# Mutating a nanobody against a tetracyclin repressor-like domain

A lone histidine sits among aspartates on a mostly helical face of the target, a tetracyclin repressor-like C-terminal domain-containing protein from Aeromicrobium. The binder is a nanobody. Every structure here is predicted, and every outcome is computed from those structures rather than measured.

Target sequence: MIDTAWDRLLDMIDHYADNPDRPVTVELEHTLAGLCVEAAREGSIDRELHMLATARWLSGLVAAHRVIRAMHPEVSPDDDLAVLRVIVTRWLHPARPGR

Starting nanobody: QVQLVESGGGLVQPGGSLRLSCAASGFNFDRASMNWYRQVPGQGLEWVTSIYYRDFTIYADSVKGRFTVSRDNPKSTVSLQMNSLKPEDTGVYYCMARDRANGGRRHWGQGTQVTVSS

Predicted complex (target, then binder):
């Protein structure tokens, strides 16, 4: 199996979900931007997306997920993380393979 | 049945080393992220380090350069090599696994005590 930037992007999302005390900062944004560029080169992310803007919105989604968790502690954290992963996947994956 | 069992804790002098192990069973270890947390006296649970299924690793700033996490997928174990230990590293160390199959669930071990004292 090829080690993909997409898998590492999901790992970062999981990490920040699992560790809510880690601040969402511009450092995360920069890390995500690098992963997005690499994943687009690998064909895992839509190459037509603006990668810096995509990274800003990804980091924003990580922060928003924490707000949702605080508002709805009765919902399983694992279930909410699965929803976040679906959102990110449907947004970032190419509409057609290999475009 | 999922099990995570930590071992290797003990008493060590400042500047010393310890190696912790976490033995896992009951889930697909090869595709799981493995994580170390610690409960420091008087403080909450603190994340220490993570290792992902492709050996991507992340460390807390407070341990970077001193601790090394590794995994042995055939043996379903994760290890934490702790060097240059300080009194502030004292705590109960927990292993946590996130099984990424179909949405992932978190599993916790029962912990192993590490004491760094003169």
């Amino acid at each position: 199996m090829i080690d993909t930037a997409w898998d590492r992007l999901l790992d970062m999302i999981d990490h920040y979900a699992d560790n809510p005390d880690r601040p969402v900062t511009v450092e995360l944004e920069h890390t995500l931007a690098g992963l997005c560029v690499e994943a687009a080169r690998e064909g895992s992310i839509d190459r037509e997306l603006h990668m810096l803007a995509t990274a800003r919105w990804l980091s924003g989604l990580v922060a928003a997920h924490r707000v949702i968790r605080a508002m709805h502690p009765e919902v399983s954290p694992d279930d909410d993380l699965a929803v976040l992963r679906v959102i990110v996947t449907r947004w970032l994956h190419p509409a057609r393979p290999g475009r | 049945q999922v099990q995570l069992v930590e071992s290797g804790g003990g008493l060590v002098q400042p500047g010393g080393s310890l190696r912790l192990s976490c033995a896992a069973s009951g889930f697909n270890f090869d595709r799981a992220s493995m994580n170390w947390y610690r409960q420091v006296p008087g403080q909450g649970l603190e994340w220490v380090t993570s290792i992902y299924y492709r050996d991507f690793t992340i460390y807390a700033d407070s341990v970077k350069g001193r601790f090394t996490v590794s995994r042995d997928n055939p043996k379903s174990t994760v290890s934490l090599q702790m060097n240059s230990l300080k009194p502030e590293d004292t705590g109960v160390y927990y292993c946590m696994a996130r099984d990424r199959a179909n949405g992932g669930r978190r599993h916790w071990g029962q912990g192993t005590q590490v004491t760094v004292s003169s």

Numbering is sequential along each chain, not by an antibody scheme. Each trial mutates the running best, initially the starting nanobody, and is compared with it.

## Arg105 to Pro

Q: Arg105 in the binder's CDR3 only grazes target Asp78. What does proline do here?

A: Predicted affinity decreases sharply, and no reliable pose emerges. Proline removes a positive charge near an acidic surface and may also distort the loop.

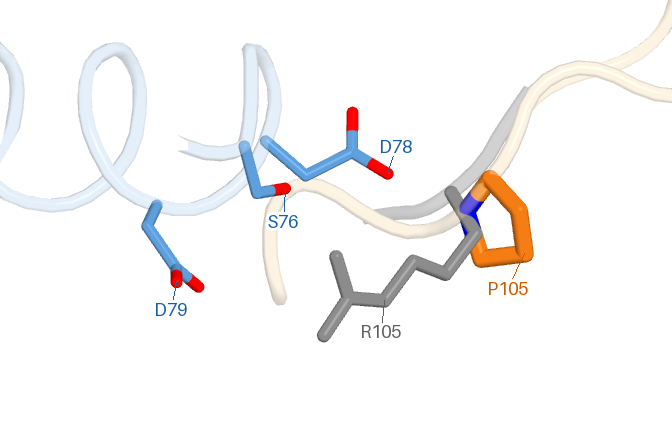
Arg105 to Pro near target Asp78, with the old side chain gray, the new one orange and target residues blue. Throughout, dashed lines are the polar contacts of just the one model drawn; the text goes by what most predictions agree on, which may be fewer bonds.

## Ile58 to Ser

Q: Ile58 in CDR2 rests against target His15. How does serine compare?

A: The mutation is predicted to be very harmful, leaving the pose uncertain. Serine is probably too small and polar to cover the histidine ring.

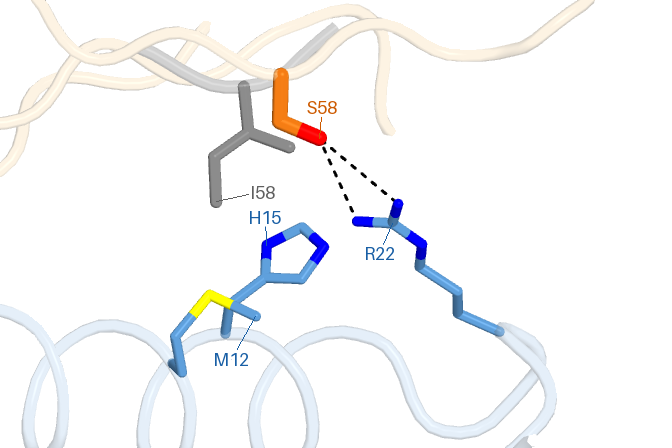
Ile58 to Ser, with target Met12, His15 and Arg22.

## Arg105 to His

Q: What if histidine replaces Arg105, at the edge of target Asp78?

A: The modelled interaction gets weaker, with no dependable pose. Histidine is mostly neutral, so both replacements suggest that this arginine's charge matters despite its slight contact.

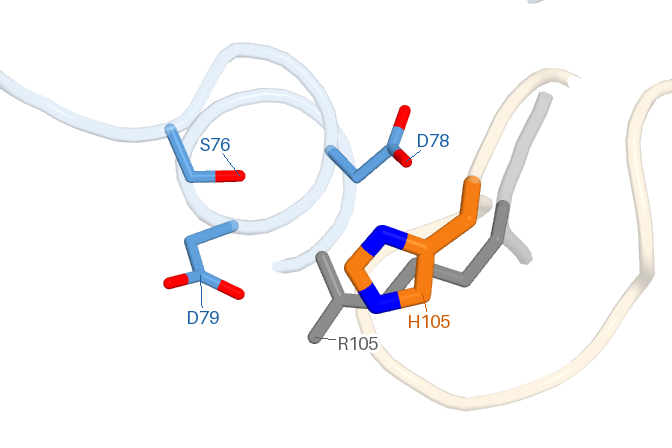
Arg105 to His, overlaid on the earlier pose near target Asp78.

## Arg98 to Ser

Q: Arg98 in CDR3 lies against target Asp14 and forms salt bridges with Asp18 and Asp78. What follows from serine?

A: Predicted affinity is much lower, and the binder cannot be placed with confidence. Serine likely lacks the reach and charge to link these aspartates.

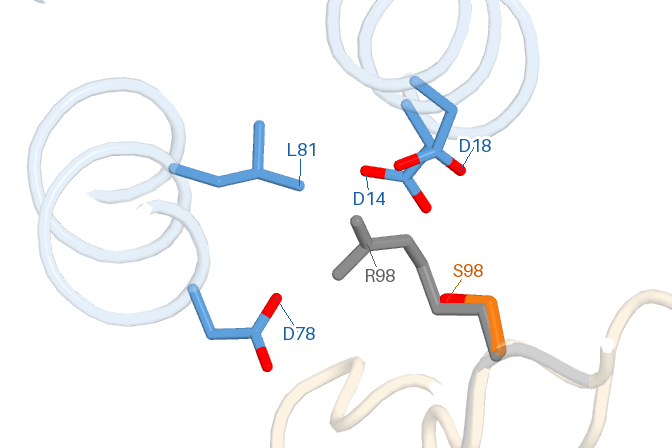
Arg98 to Ser, overlaid on the earlier pose beside target Asp14, Asp18 and Asp78.

## Tyr52 to Phe and Ile58 to Leu

Q: In CDR2, Tyr52 contacts target Asp11 and Ile58 contacts His15. How do phenylalanine and leucine fare together?

A: The pair is predicted to strengthen binding and becomes the running best. Phe52 touches His15 as well as Asp11, while Leu58 stays on His15. Nonpolar packing around the histidine may improve, though this trial cannot separate the mutations.

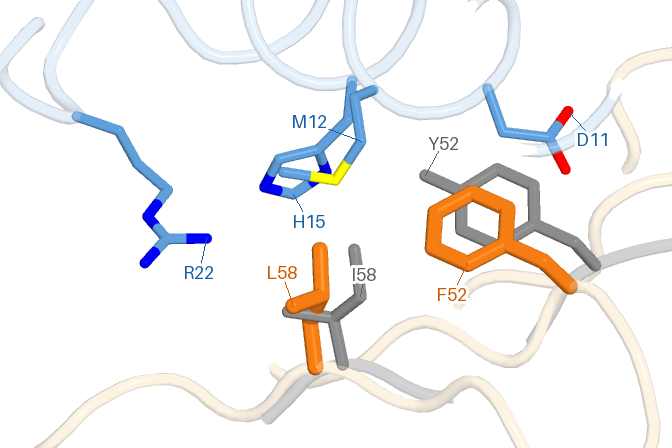
Tyr52 to Phe and Ile58 to Leu, with target Asp11, Met12 and His15.

## Arg106 to Tyr

Q: In the running best, Arg106 of CDR3 pairs with target Asp18 and Asp78. What happens with tyrosine?

A: Predicted affinity decreases greatly, and no trustworthy pose is found. Tyrosine can donate a hydrogen bond, but these carboxylates seem to need a positive partner.

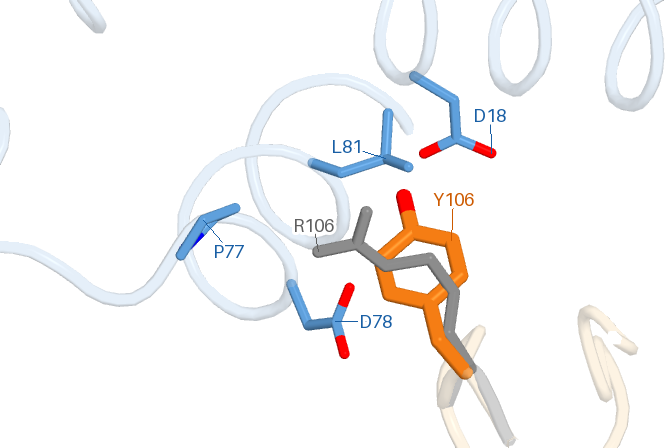
Arg106 to Tyr, overlaid on the earlier pose near target Asp18 and Asp78.

## Phe56 to Arg

Q: Phe56 in CDR2 leans on target Arg8 and Met12. What is the effect of arginine?

A: The modelled interaction gets stronger, and Arg56 is carried forward. It forms salt bridges with target Asp3 and Asp11, which apparently outweigh the like charge of Arg8 beside it. Elsewhere, binder Gly103 gains a backbone hydrogen bond to target Arg85, and Phe52 slips off His15.

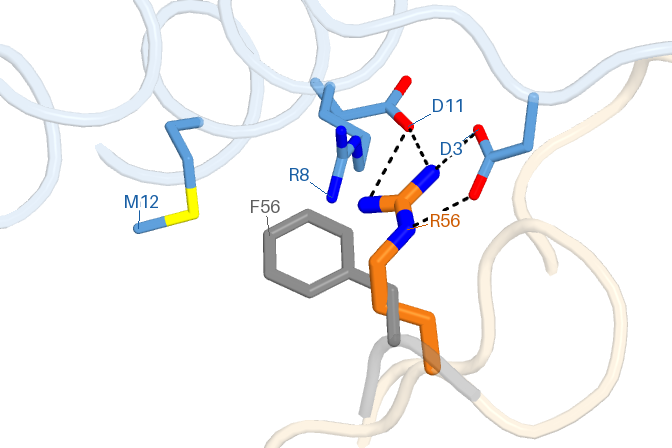
Phe56 to Arg, with target Asp3, Arg8, Asp11 and Met12.

## Arg56 to Glu

Q: Arg56 bridges target Asp3 and Asp11 while lying against Arg8. What does reversing its charge do?

A: It is predicted to weaken binding severely. Glu56 pairs with Arg8 but gives up the aspartates, and binder Tyr53 and Arg98 lose contacts too. In this setting, pairing with Arg8 seems a poor exchange.

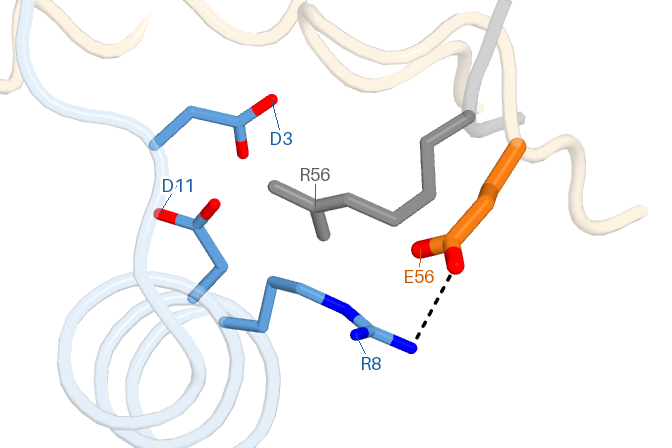
Arg56 to Glu, with target Asp3, Arg8 and Asp11.

## Gly103 to Gln

Q: The backbone of Gly103 in CDR3 hydrogen-bonds to target Arg85. How does glutamine perform?

A: Predicted affinity is lower. Gln103 merely brushes Arg85, and the hydrogen bond is gone. Glycine may allow a backbone shape that glutamine disfavors.

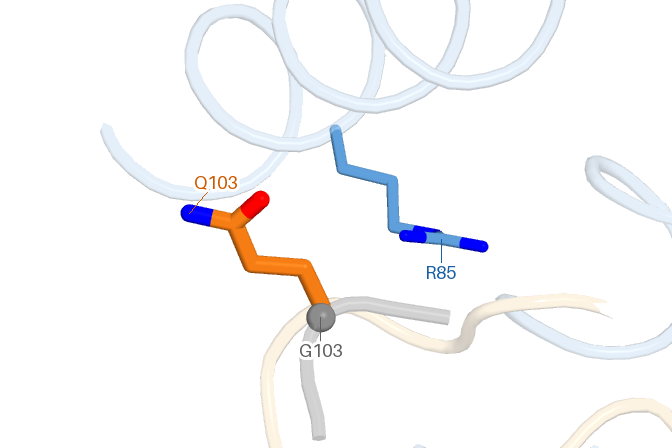
Gly103 to Gln, beside target Arg85.

## Leu58 to Ile

Q: Leu58 sits against target His15. What comes of restoring isoleucine?

A: The mutation is predicted to be harmful. Ile58 still touches His15, so the contacts do not explain the difference, though leucine's branching may fit better. This suggests that Leu58 contributed to the earlier paired gain.

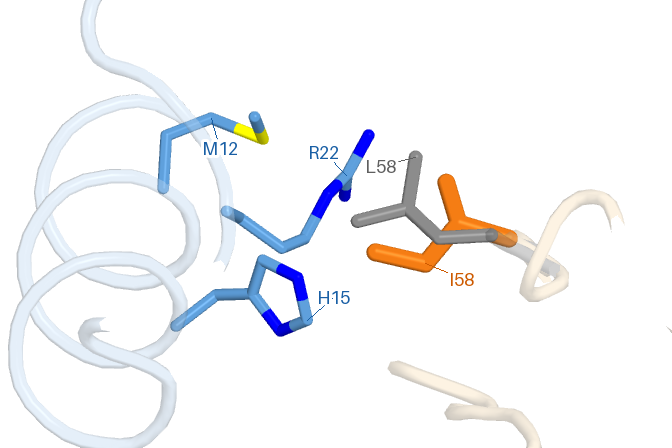
Leu58 to Ile, with target Met12, His15 and Arg22.

## Leu58 to Glu and Gly104 to Asp

Q: Leu58 covers target His15, and Gly104 in CDR3 skims Asp78 and Arg85. What if both become acidic?

A: The modelled interaction gets far weaker, and the pose is unresolved. Lost nonpolar packing and repulsion from the target's aspartates are both plausible, but neither mutation can be singled out.

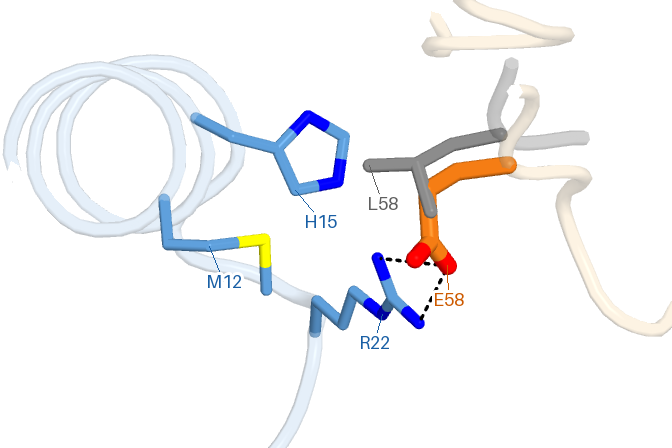
Leu58 to Glu, with target Met12, His15 and Arg22.

## Arg100 to Tyr

Q: Arg100 in CDR3 forms salt bridges with target Asp11 and Asp14 and hydrogen-bonds to the Leu10 backbone. What changes with tyrosine?

A: Predicted affinity decreases steeply. Tyr100 hydrogen-bonds to both aspartates, but binder Arg56 loses its salt bridges. Neutral hydrogen bonds appear to be a poor substitute for charge pairing here.

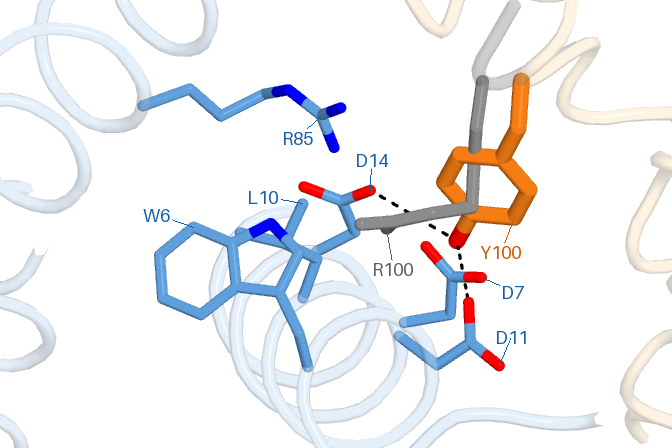
Arg100 to Tyr, with target Leu10, Asp11, Asp14 and Arg85.

## Arg98 to Lys

Q: Arg98 spans target Asp18 and Asp78 and touches Asp14. How does lysine, also positive, compare?

A: It is predicted to weaken binding. Lys98 holds only Asp18, while binder Arg106 lets go of Asp78 and Gly103 loses its bond to Arg85. Arginine's broad guanidinium group probably spans carboxylates better than lysine's compact amine.

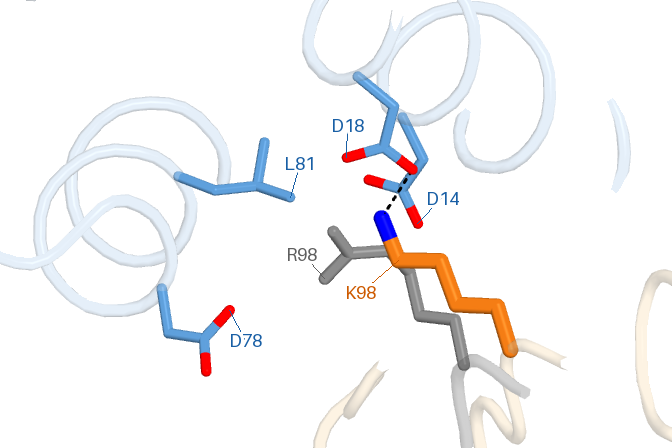
Arg98 to Lys, with target Asp14, Asp18 and Asp78.

## Asp30 to Ser

Q: Asp30 in CDR1 makes a glancing contact with target Met1. What results from serine?

A: Predicted affinity is lower. Ser30 has no persistent target contact, and binder Gly103 loses its bond to target Arg85. The local contacts offer no clear explanation.

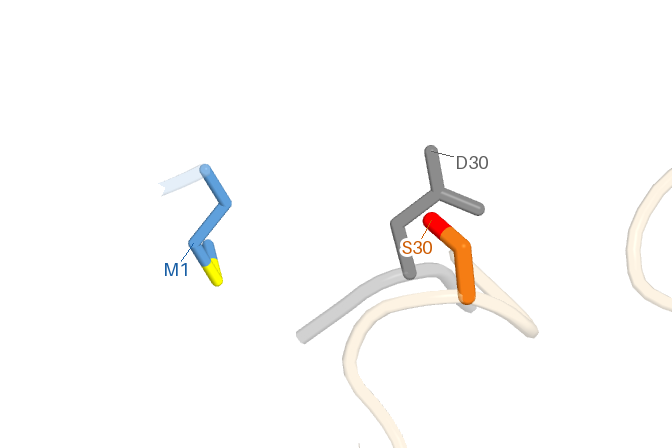
Asp30 to Ser, near target Met1.

## Tyr53 to Ala and Arg56 to Glu

Q: Tyr53 in CDR2 touches target Met1 and Asp3 and hydrogen-bonds to the Met1 backbone, while Arg56 bridges Asp3 and Asp11. What do alanine and glutamate do together?

A: The pair is predicted to be harmless but no improvement, so the running best stays. Ala53 scarcely reaches Asp3, Glu56 pairs with target Arg8, and binder Phe52 regains His15. Since Glu56 alone carries a large predicted penalty, Ala53 seems to offset it, perhaps by letting CDR2 settle differently.

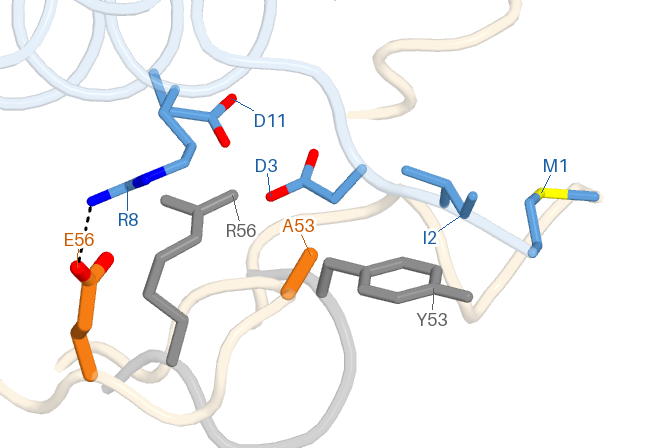
Tyr53 to Ala and Arg56 to Glu, with target Met1, Asp3, Arg8 and Asp11.

## Arg106 to Ile

Q: Arg106 pairs with target Asp18 and Asp78, and also has a backbone hydrogen bond to Asp78. How does isoleucine fare?

A: The modelled interaction gets much weaker, with no convincing pose. As with tyrosine, the likely cause is the loss of a positive charge between aspartates.

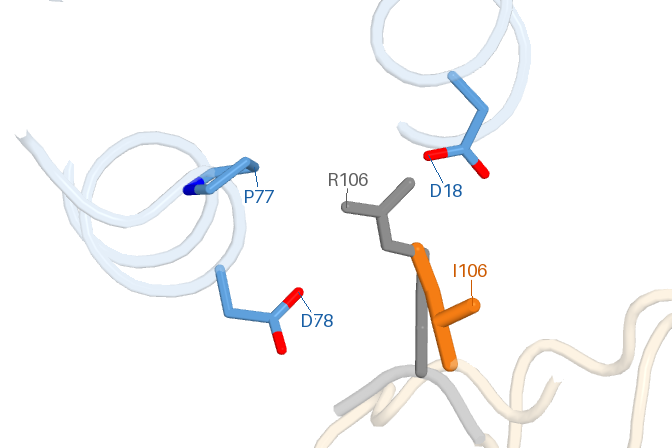
Arg106 to Ile, with target Asp18, Pro77 and Asp78.

## Gly104 to Arg

Q: Gly104 lies just within reach of target Asp78 and Arg85. What does arginine do here?

A: Predicted affinity increases, and Arg104 is kept. It forms salt bridges with target Asp7, Asp11 and Asp14, hydrogen-bonds to the Asp7 backbone, and lies against Leu10 and Arg85. Binder Arg31 gains Asp7 and Phe52 gains Met12 and His15, while Arg56 loses Asp11 and Gly103 loses its bond to Arg85. Reaching the aspartate cluster probably outweighs these losses and the repulsion from Arg85.

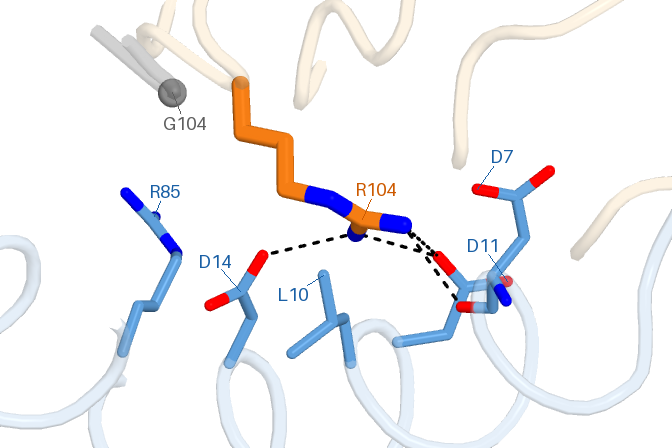
Gly104 to Arg, with target Asp7, Leu10, Asp11, Asp14 and Arg85.

## The best design

The overall best carries Phe52, Arg56, Leu58 and Arg104. Its interface is modelled with confidence, and its predicted affinity is far higher than that of the starting nanobody.

Final nanobody: QVQLVESGGGLVQPGGSLRLSCAASGFNFDRASMNWYRQVPGQGLEWVTSIFYRDRTLYADSVKGRFTVSRDNPKSTVSLQMNSLKPEDTGVYYCMARDRANGRRRHWGQGTQVTVSS

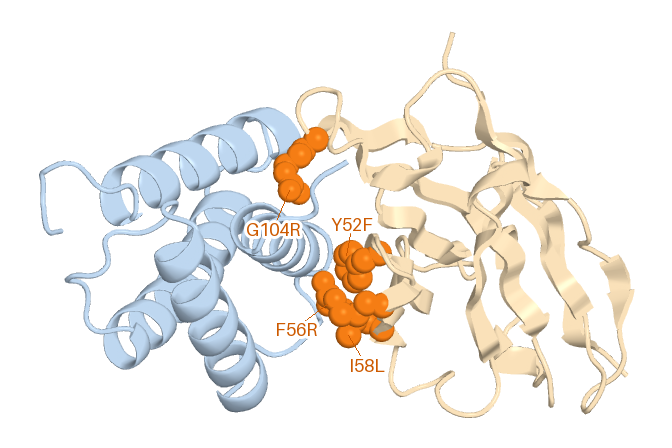
The whole final complex, with the target pale blue, the binder pale orange and side chains that differ from the start as orange spheres.

## What this target wants

The predictions favor an arginine-rich CDR3 facing the target's aspartates. Binder Arg98 and Arg106 serve the patch around Asp18 and Asp78, while Arg100 and Arg104 between them cover Asp3, Asp7, Asp11 and Asp14. Arginine is also favored at 105, despite little contact, and at 56, although Arg56 has no steady contact in the final model.

Around target His15, the predictions favor nonpolar side chains: leucine at 58, alongside Phe52, which is never tested alone. Framework Tyr37 and Trp47 extend this patch to target Asn19 and Arg22, but are never mutated.

The models argue against replacing the CDR3 arginines with neutral residues, or Arg98 even with lysine. They also disfavor serine at 58 or 30, glutamine in place of Gly103, acids at 58 and 104 together, and Glu56 while Tyr53 remains.